The target is proteophosphoglycan.

Target sequence: MAKTRNRETPGTGGDGPSAEGLAEAARAAGTEGLPPVERWDPPDCGAIDMRIARDGTWFHEGTPIGRPALVRLFSTILRRDGADYVLVTPVEKVRIEVEDAPFVAVDFVREGDALVFVTNVGDRAAAGPDHPIRVARDPASGEPSPYIHIRRNLEALIDRKSFYRLVELGRIEAVDGTDWFGIRSGGVFFPIAPAAELE

Starting nanobody, numbered sequentially along the chain: QVQLQESGGGLVQAGGSLRLSCAASGTDISRSDQGWYRQAPGKEREFVAAIYLNIMKKYADSVKGRFTISRDNAKNTVYLQMNSLKPEDTAVYYCAVSDGSSTSGFRFKYWGQGTQVTVSS

Computed backbone of the complex, before any changes:
């Protein structure tokens, strides 16, 4: 019968959200492609001890999730609500911690006039008007951190090795009368740094 | 395994110059970011200069125009030329290098032991 299923996630000392329950609901919600997470308005069920590290590793209760398929599944129900990141299903939304970006772009290839990035969870995005690159700078050290838009309001941090490769393709173009070093892709120039910061 | 060894510190009169060197071993600096930080007694470590992505030089406002970061990839060495030194430049100077194999970001992971720079008035 269904009576034992009412107690299937007792591990948190209460009836709070569980990773297993979120995964089950994500499988049930997905058919082909990405679930329509933007359409759901479920109750806020608080937080789950889940964290996406800056390198893209997912942790649950301090332990890395070592199953790539499970990480990919969770990534399909990820949504950003203002300053919060949530895993969302038709029946609940729960906050998780994200240290920097929810995705990591781990590689890119040239396809025609665009650089197409691939994330650690299998998304692809052609850098261009629909998926812009932006570079943030640390206020104290000026350290650059590169991001590419992936889907909805979610971005990927472009990993270090890909950023070095990206810079090798850079060129200087004028932006509002100032020379910038940047990347041209998909008919758009994405500035990285003012030319004055070069060598 | 990765080792950074600073040299070139010392005592200098205000208005003088020093050139700091940081010899790296166990890592290829041409595939990492390099930086200089400093720490005066009783203060937090502060950013001085960095080379990002092999091409971008950044300086703290307090040293801009007086200090120059550079490197010699053949010697696997990064430099800080410090000109027009002031007493407020007195600090221990630390070399830093990022992890070239890391996917997590551009944080400086490896640090030298530091070299003392003292600027007398």
């Amino acid at each position: 019968m269904a009576k034992t299923r009412n107690r299937e996630t007792p591990g948190t000392g209460g009836d709070g959200p569980s990773a297993e329950g979120l995964a089950e609901a994500a499988r049930a919600a997905g058919t082909e492609g990405l679930p329509p997470v933007e359409r759901w308005d479920p109750p806020d069920c608080g937080a789950i001890d889940m964290r996406i590290a800056r390198d893209g590793t997912w942790f649950h209760e301090g332990t890395p999730i070592g199953r790539p398929a499970l990480v990919r599944l969770f990534s399909t129900i990820l949504r950003r609500d203002g300053a919060d990141y949530v895993l969302v299903t038709p029946v609940e939304k729960v906050r998780i911690e994200v240290e920097d970006a929810p995705f990591v772009a781990v590689d890119f290839v040239r396809e025609g006039d665009a650089l197409v990035f691939v994330t650690n969870v299998g998304d692809r995005a052609a850098a261009g008007p629909d998926h812009p690159i932006r570079v943030a700078r640390d206020p104290a050290s000026g350290e650059p951190s590169p991001y590419i838009h992936i889907r909805r309001n979610l971005e990927a941090l472009i990993d270090r090795k890909s950023f070095y490769r990206l810079v090798e393709l850079g060129r200087i173009e004028a932006v509002d009368g100032t020379d910038w070093f940047g990347i041209r892709s998909g008919g758009v120039f994405f500035p990285i740094a003012p030319a004055a910061e070069l060598e | 395994q990765v080792q950074l060894q600073e040299s070139g510190g010392g005592l200098v009169q205000a208005g003088g110059s020093l050139r700091l060197s940081c010899a790296a071993s166990g890592t290829d600096i041409s595939r990492s970011d390099q930086g200089w930080y400093r720490q005066a007694p009783g203060k937090e470590r502060e950013f001085v200069a960095a080379i990002y992505l092999n091409i971008m030089k950044k300086y703290a406002d307090s040293v801009k125009g007086r200090f120059t970061i550079s490197r010699d990839n053949a010697k696997n060495t990064v430099y800080l030329q410090m000109n027009s030194l002031k007493p407020e430049d007195t600090a221990v100077y630390y070399c830093a290098v990022s992890d070239g194999s890391s996917t997590s970001g551009f944080r400086f992971k490896y640090w030298g032991q530091g070299t003392q720079v003292t600027v007398s008035s």

All structures and binding effects here are computed rather than measured, and reflect how a structure prediction model rates each interface.

## Mutant 1

What do Lys57Asn in CDR2 and Ser98Gln in CDR3 do for the binder?

Prediction: The mutant scores level with the starting design, which remains the current lead. Asn57 keeps the backbone hydrogen bond with target Glu197 and adds a hydrogen bond to Glu199, while Gln98 loses serine's bond to target Arg160. Gain and loss may cancel.

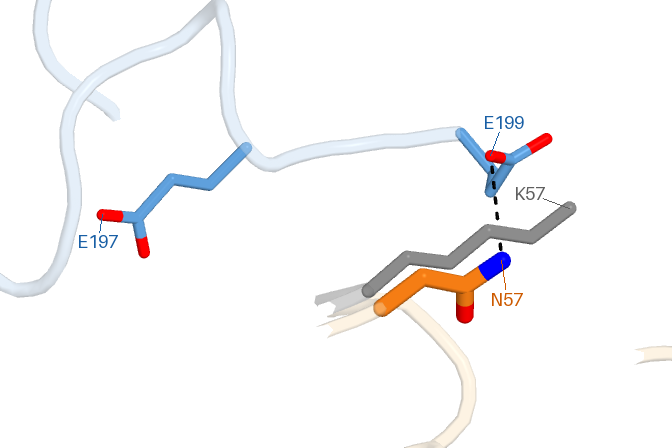
Lys57Asn beside target Glu197 and Glu199, with the old side chain gray, the new one orange and target residues blue. Only one of the repeated predictions is pictured each time, with dashes for its possible hydrogen bonds; the text follows the consensus of the predictions, so the two can differ.

## Mutant 2

How does Thr103Arg in CDR3 fare?

Prediction: Computed binding is about the same, and the change is not kept. Threonine rests against target Asp159. The longer arginine also reaches target Asp55 and Val104 and bonds to the backbones of Asp55 and Arg160, yet these extra contacts bring no evident benefit.

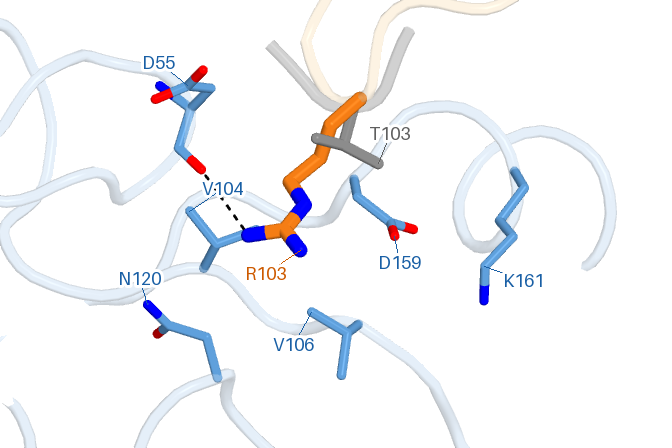
Thr103Arg with target Asp55, Val104 and Asp159.

## Mutant 3

What if Leu53Val in CDR2 is paired with Gly100Glu in CDR3?

Prediction: The pair comes out ahead and becomes the current lead. Like leucine, Val53 sits on the hydrophobic patch of target Phe163, Tyr164 and Val167. Glu100 grazes target Arg160, where glycine had no lasting contact, and binder Met56 gains contact with target Ile192. A neater fit or a weak charge attraction could help, but neither change can be credited alone.

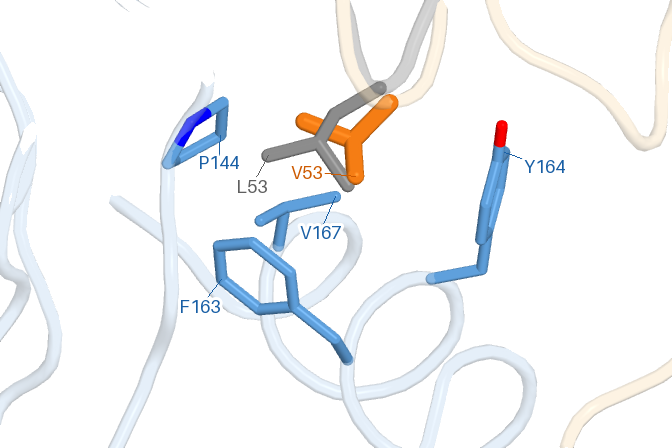
Leu53Val with target Phe163, Tyr164 and Val167.

## Mutant 4

What follows from Ile55Thr in CDR2?

Prediction: Modelled binding is far weaker, so Ile55 stays. Isoleucine nestles against target Val167, Phe181 and Leu198, whereas the mutant cannot be placed reliably. Threonine is probably too small and polar for this greasy surface.

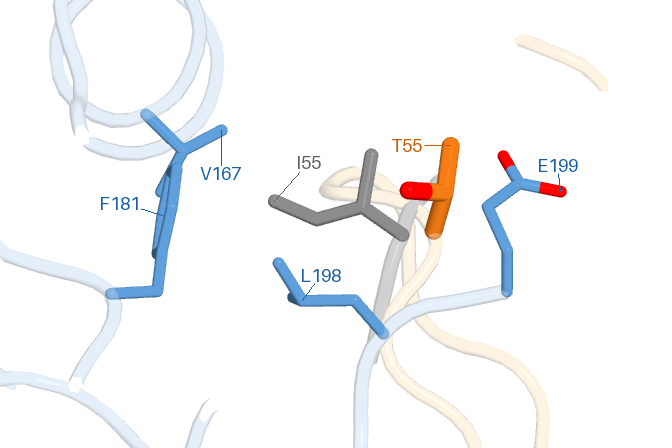
Ile55Thr laid onto the current lead's pose, near target Val167, Phe181 and Leu198.

## Mutant 5

How do Tyr52Gly and Val53Ala, neighbours in CDR2, perform together?

Prediction: They score far below the current lead and are dropped. Tyr52 lies along target residues Ser141 to Pro144, hydrogen bonding to both the side chain and backbone of Ser141. No dependable complex emerges for the mutant. Removing the ring and trimming Val53 plausibly strips away too much packing surface.

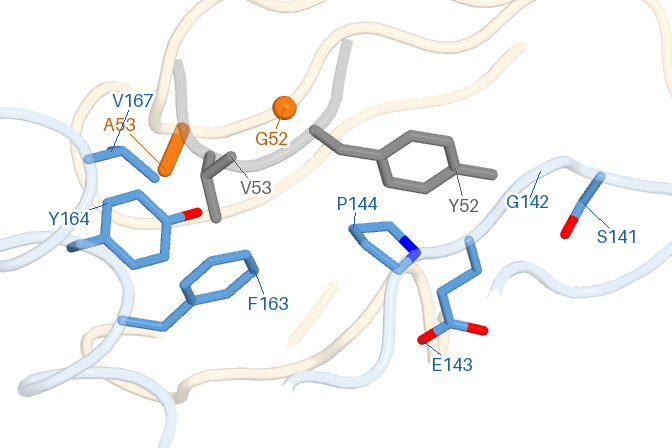
Tyr52Gly and Val53Ala overlaid on the current lead's pose, with target Ser141 to Pro144, Phe163 and Tyr164.

## Mutant 6

What about Val53Tyr with the CDR3 change Ser102Thr?

Prediction: The result is roughly a tie, leaving the current lead in place. Tyr53 keeps target Phe163 and Tyr164 but trades Val167 for Pro144 and Arg160, suggesting that a single ring can find room. Binder residue 102 only skims the target in either form.

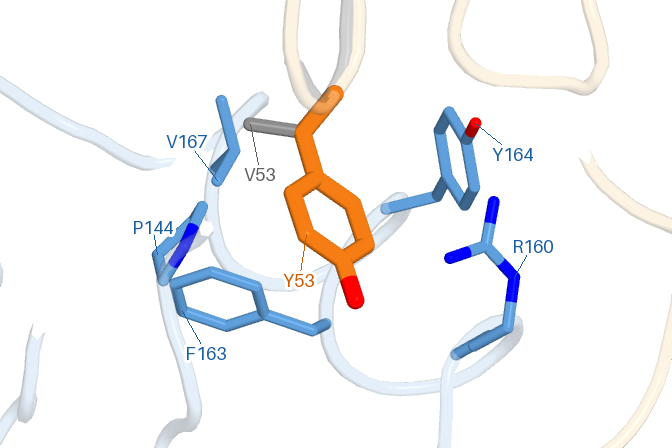
Val53Tyr among target Pro144, Arg160, Phe163, Tyr164 and Val167.

## Mutant 7

Where do Tyr52Ser and Met56Tyr, both in CDR2, leave the design?

Prediction: It falls far behind, and neither change is retained. Met56 normally touches target Pro144, Ile192 and Ala193, but this mutant's placement is uncertain. Losing the ring at 52, replacing flexible methionine with a rigid ring, or both could be responsible.

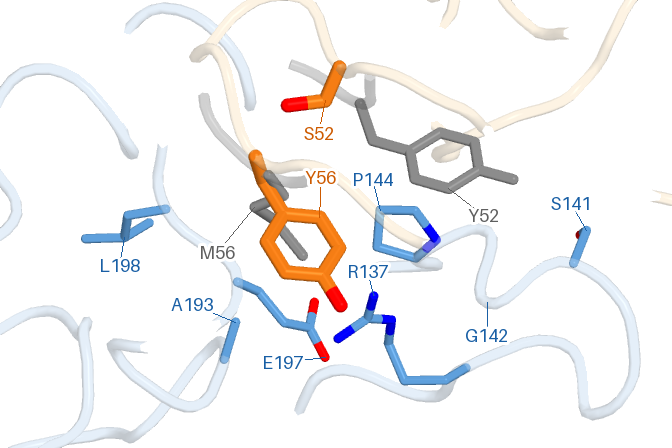
Tyr52Ser and Met56Tyr superimposed on the current lead's pose, near target Ser141, Pro144 and Ala193.

## Mutant 8

What happens with Tyr52His and Val53Phe?

Prediction: Expected binding is much weaker, so the current lead stands. His52 bonds to the backbones of target Ser141 and Glu143, but loses tyrosine's packing and side-chain bond with Ser141. Phe53 touches the same target residues as the tolerated Tyr53, which points to histidine as the likelier cause.

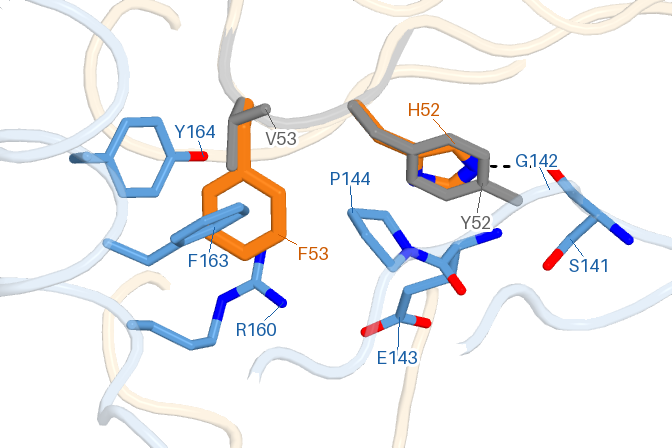
Tyr52His and Val53Phe with target Ser141 to Pro144, Arg160, Phe163 and Tyr164.

## Mutant 9

How does the binder respond to Ile55Asp?

Prediction: It scores far below the current lead, and isoleucine is kept. The model finds no convincing bound arrangement. Burying a carboxylate against target Val167, Phe181 and Leu198 would probably be costly, and threonine's result also suggests a need for a nonpolar side chain.

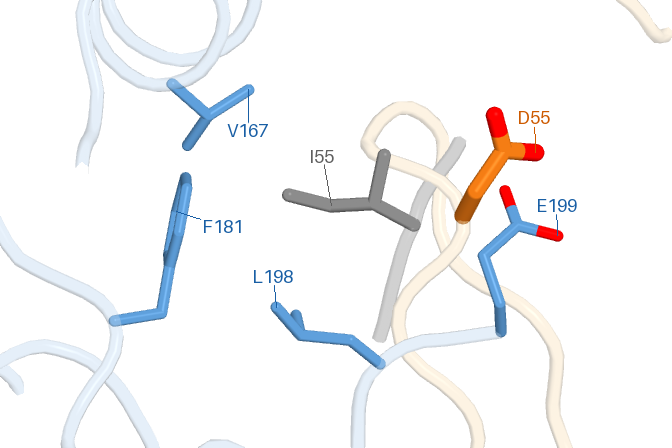
Ile55Asp laid onto the current lead's pose, facing target Val167, Phe181 and Leu198.

## Mutant 10

What comes of combining Tyr52Gln and Glu100Arg?

Prediction: This mutant is predicted to bind much more weakly and is set aside. Of tyrosine's contacts, Gln52 retains only target Pro144, and the binder's framework residue Phe47 also loses touch with target Ser141. Arg100 gives up glutamate's faint contact with target Arg160. The lost packing seems the larger problem, though the changes are not separated.

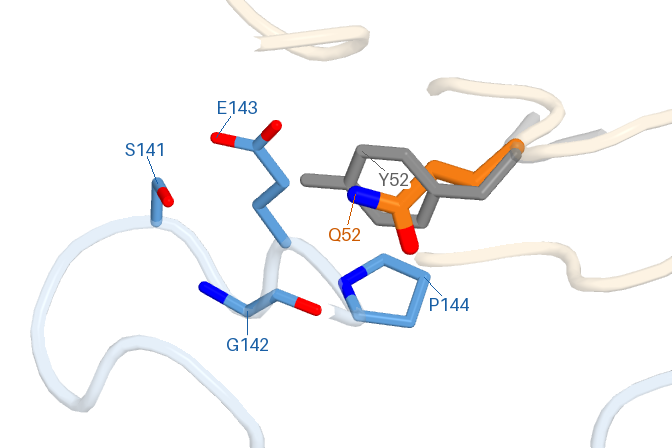
Tyr52Gln alongside target Ser141 to Pro144.

## Mutant 11

Do Gly105Thr and Phe106Leu in CDR3 shift the outcome?

Prediction: Modelled binding hardly moves, and neither is adopted. Thr105 packs against and hydrogen bonds to target Arg54, which glycine only brushes. Leu106 keeps phenylalanine's contact with target Arg160 and adds Glu143 and Pro144. The contacts do not explain the lack of improvement.

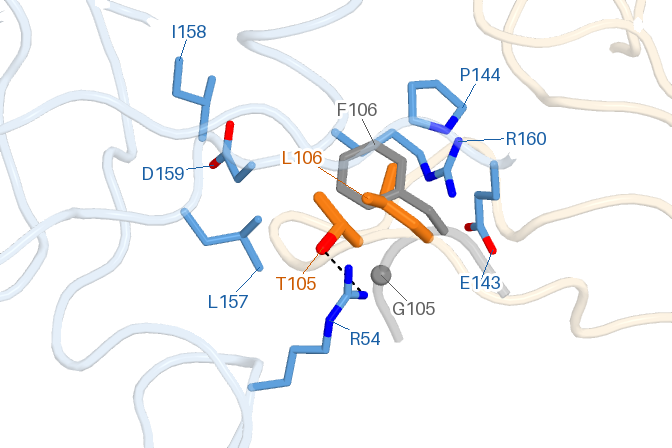
Gly105Thr and Phe106Leu with target Arg54, Glu143, Pro144 and Arg160.

## Mutant 12

What is the effect of Val53Trp alone?

Prediction: It comes out far behind, so Val53 stays. Tryptophan keeps target Phe163 but leaves Tyr164 and Val167 for Val135, Pro144 and Ile192, while binder Met56 loses its contact with Ile192. The double ring appears too bulky for the spot that accepts valine, leucine or tyrosine.

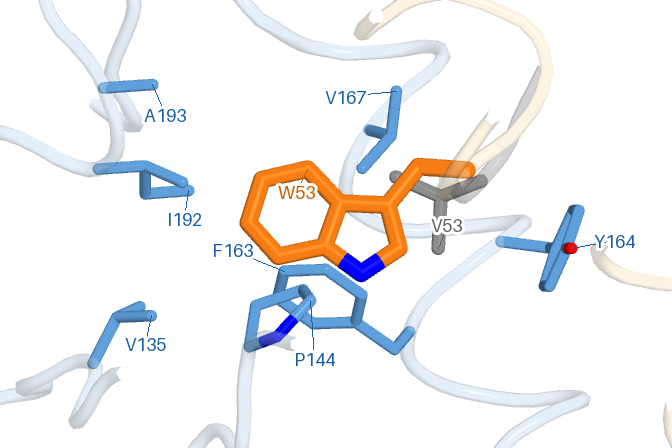
Val53Trp among target Val135, Pro144, Phe163, Tyr164 and Ile192.

## Mutant 13

How does Tyr52His do alongside Arg107Glu in CDR3?

Prediction: The pair scores far below the current lead and is discarded. His52 again loses the packing and side-chain bond with target Ser141. Glu107 removes a positive charge near target Arg54 but brings a negative one close to target Glu143. Histidine is a reasonable suspect, although neither of its mutants isolates it.

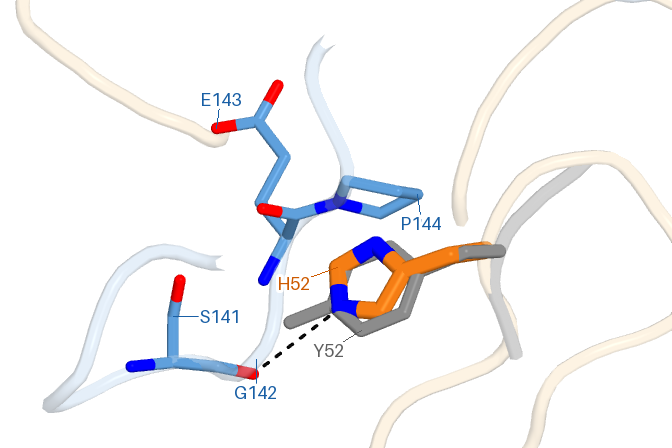
Tyr52His next to target Ser141 to Pro144.

## Mutant 14

What does Tyr52Thr do by itself?

Prediction: Computed binding is far weaker, and the current lead is unchanged. The mutant has no trustworthy position on the target. Threonine offers a hydroxyl, but presumably lacks the reach and flat surface that let tyrosine cover target Ser141 to Pro144.

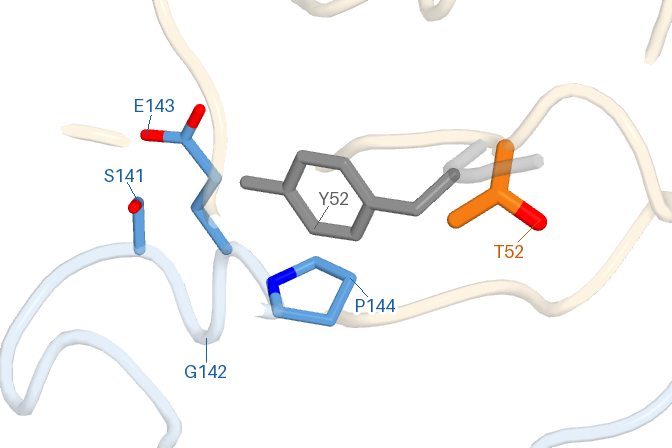
Tyr52Thr overlaid on the current lead's pose, beside target Ser141 to Pro144.

## Mutant 15

What does Tyr52Trp do at the same site?

Prediction: The mutant is predicted to bind more tightly and becomes the current lead. Trp52 covers target Ser141 to Pro144 and keeps the bond to the Ser141 backbone, though not to its side chain. Binder Lys58 gains contact with target Ser141 and binder Thr103 a backbone bond with target Arg160, while binder Met56 loses target Pro144. A broad aromatic face seems to matter more than tyrosine's hydroxyl.

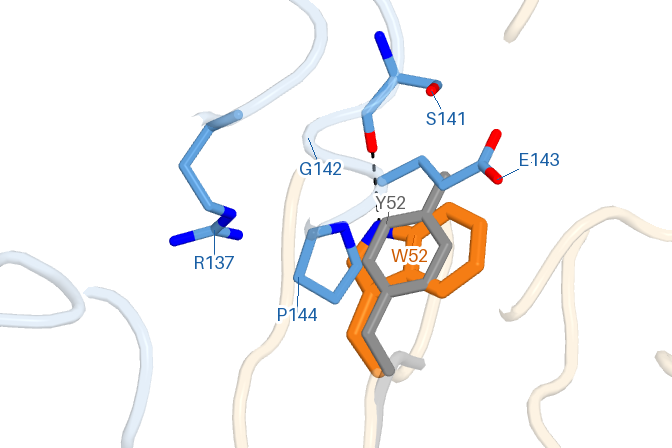
Tyr52Trp with target Arg137 and Ser141 to Pro144.

## Mutant 16

How do Val53Ala and Arg107Leu compare with the current lead?

Prediction: They come out behind and are not carried forward. Ala53 holds target Phe163 but no longer reaches Tyr164 or Val167, and Leu107 loses the backbone hydrogen bond to target Glu143. Either loss could account for the decline.

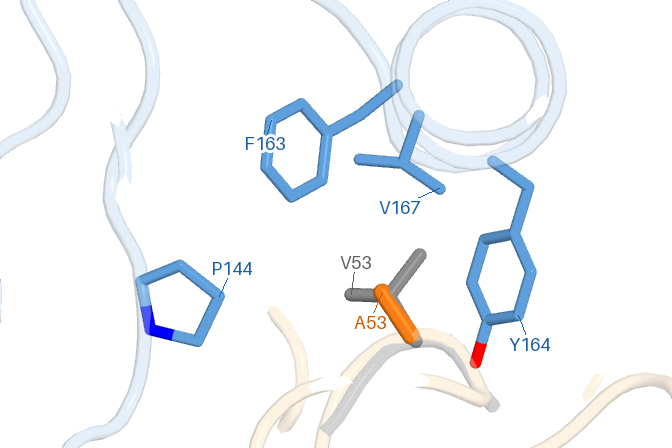
Val53Ala with target Phe163, Tyr164 and Val167.

## What does this target want from a binder?

The best design carries Tyr52Trp, Leu53Val and Gly100Glu. It scores far above the start, and its interface is modelled with confidence.

Final sequence: QVQLQESGGGLVQAGGSLRLSCAASGTDISRSDQGWYRQAPGKEREFVAAIWVNIMKKYADSVKGRFTISRDNAKNTVYLQMNSLKPEDTAVYYCAVSDESSTSGFRFKYWGQGTQVTVSS

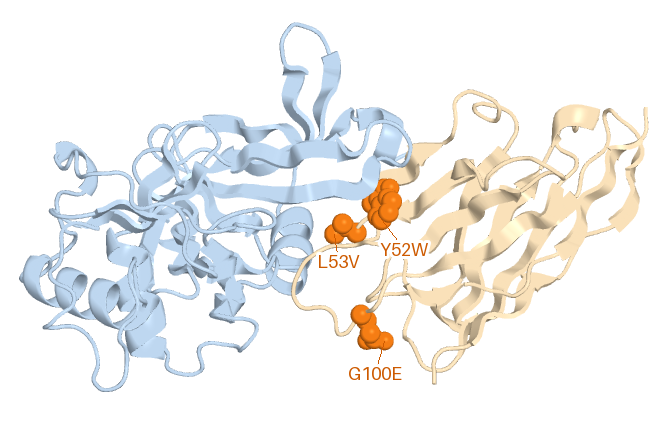
The whole final complex, with the target pale blue, the binder pale orange and the side chains from Tyr52Trp, Leu53Val and Gly100Glu as orange spheres.

The predictions favor a binder anchored through CDR2. Position 52 does best with a large aromatic side chain that covers target Ser141 to Pro144 and bonds to the Ser141 backbone, with tryptophan ahead of tyrosine. Position 53 suits a largely hydrophobic residue, such as valine, that reaches both target Phe163 and Tyr164. Position 55 favors nonpolar isoleucine against target Val167 and Phe181.

Around this core, binder Asp33 in CDR1 forms a salt bridge with target Arg160, and binder Phe106 packs against target Pro144, Pro146, Arg160, Phe163 and Tyr164. Mutants that add contacts at binder positions 57, 103 or 105 show no predicted gain.

The predictions argue against side chains smaller than tyrosine at 52, polar or charged ones at 55, and tryptophan at 53. Alanine at 53 also looks risky, although it appears only alongside other changes.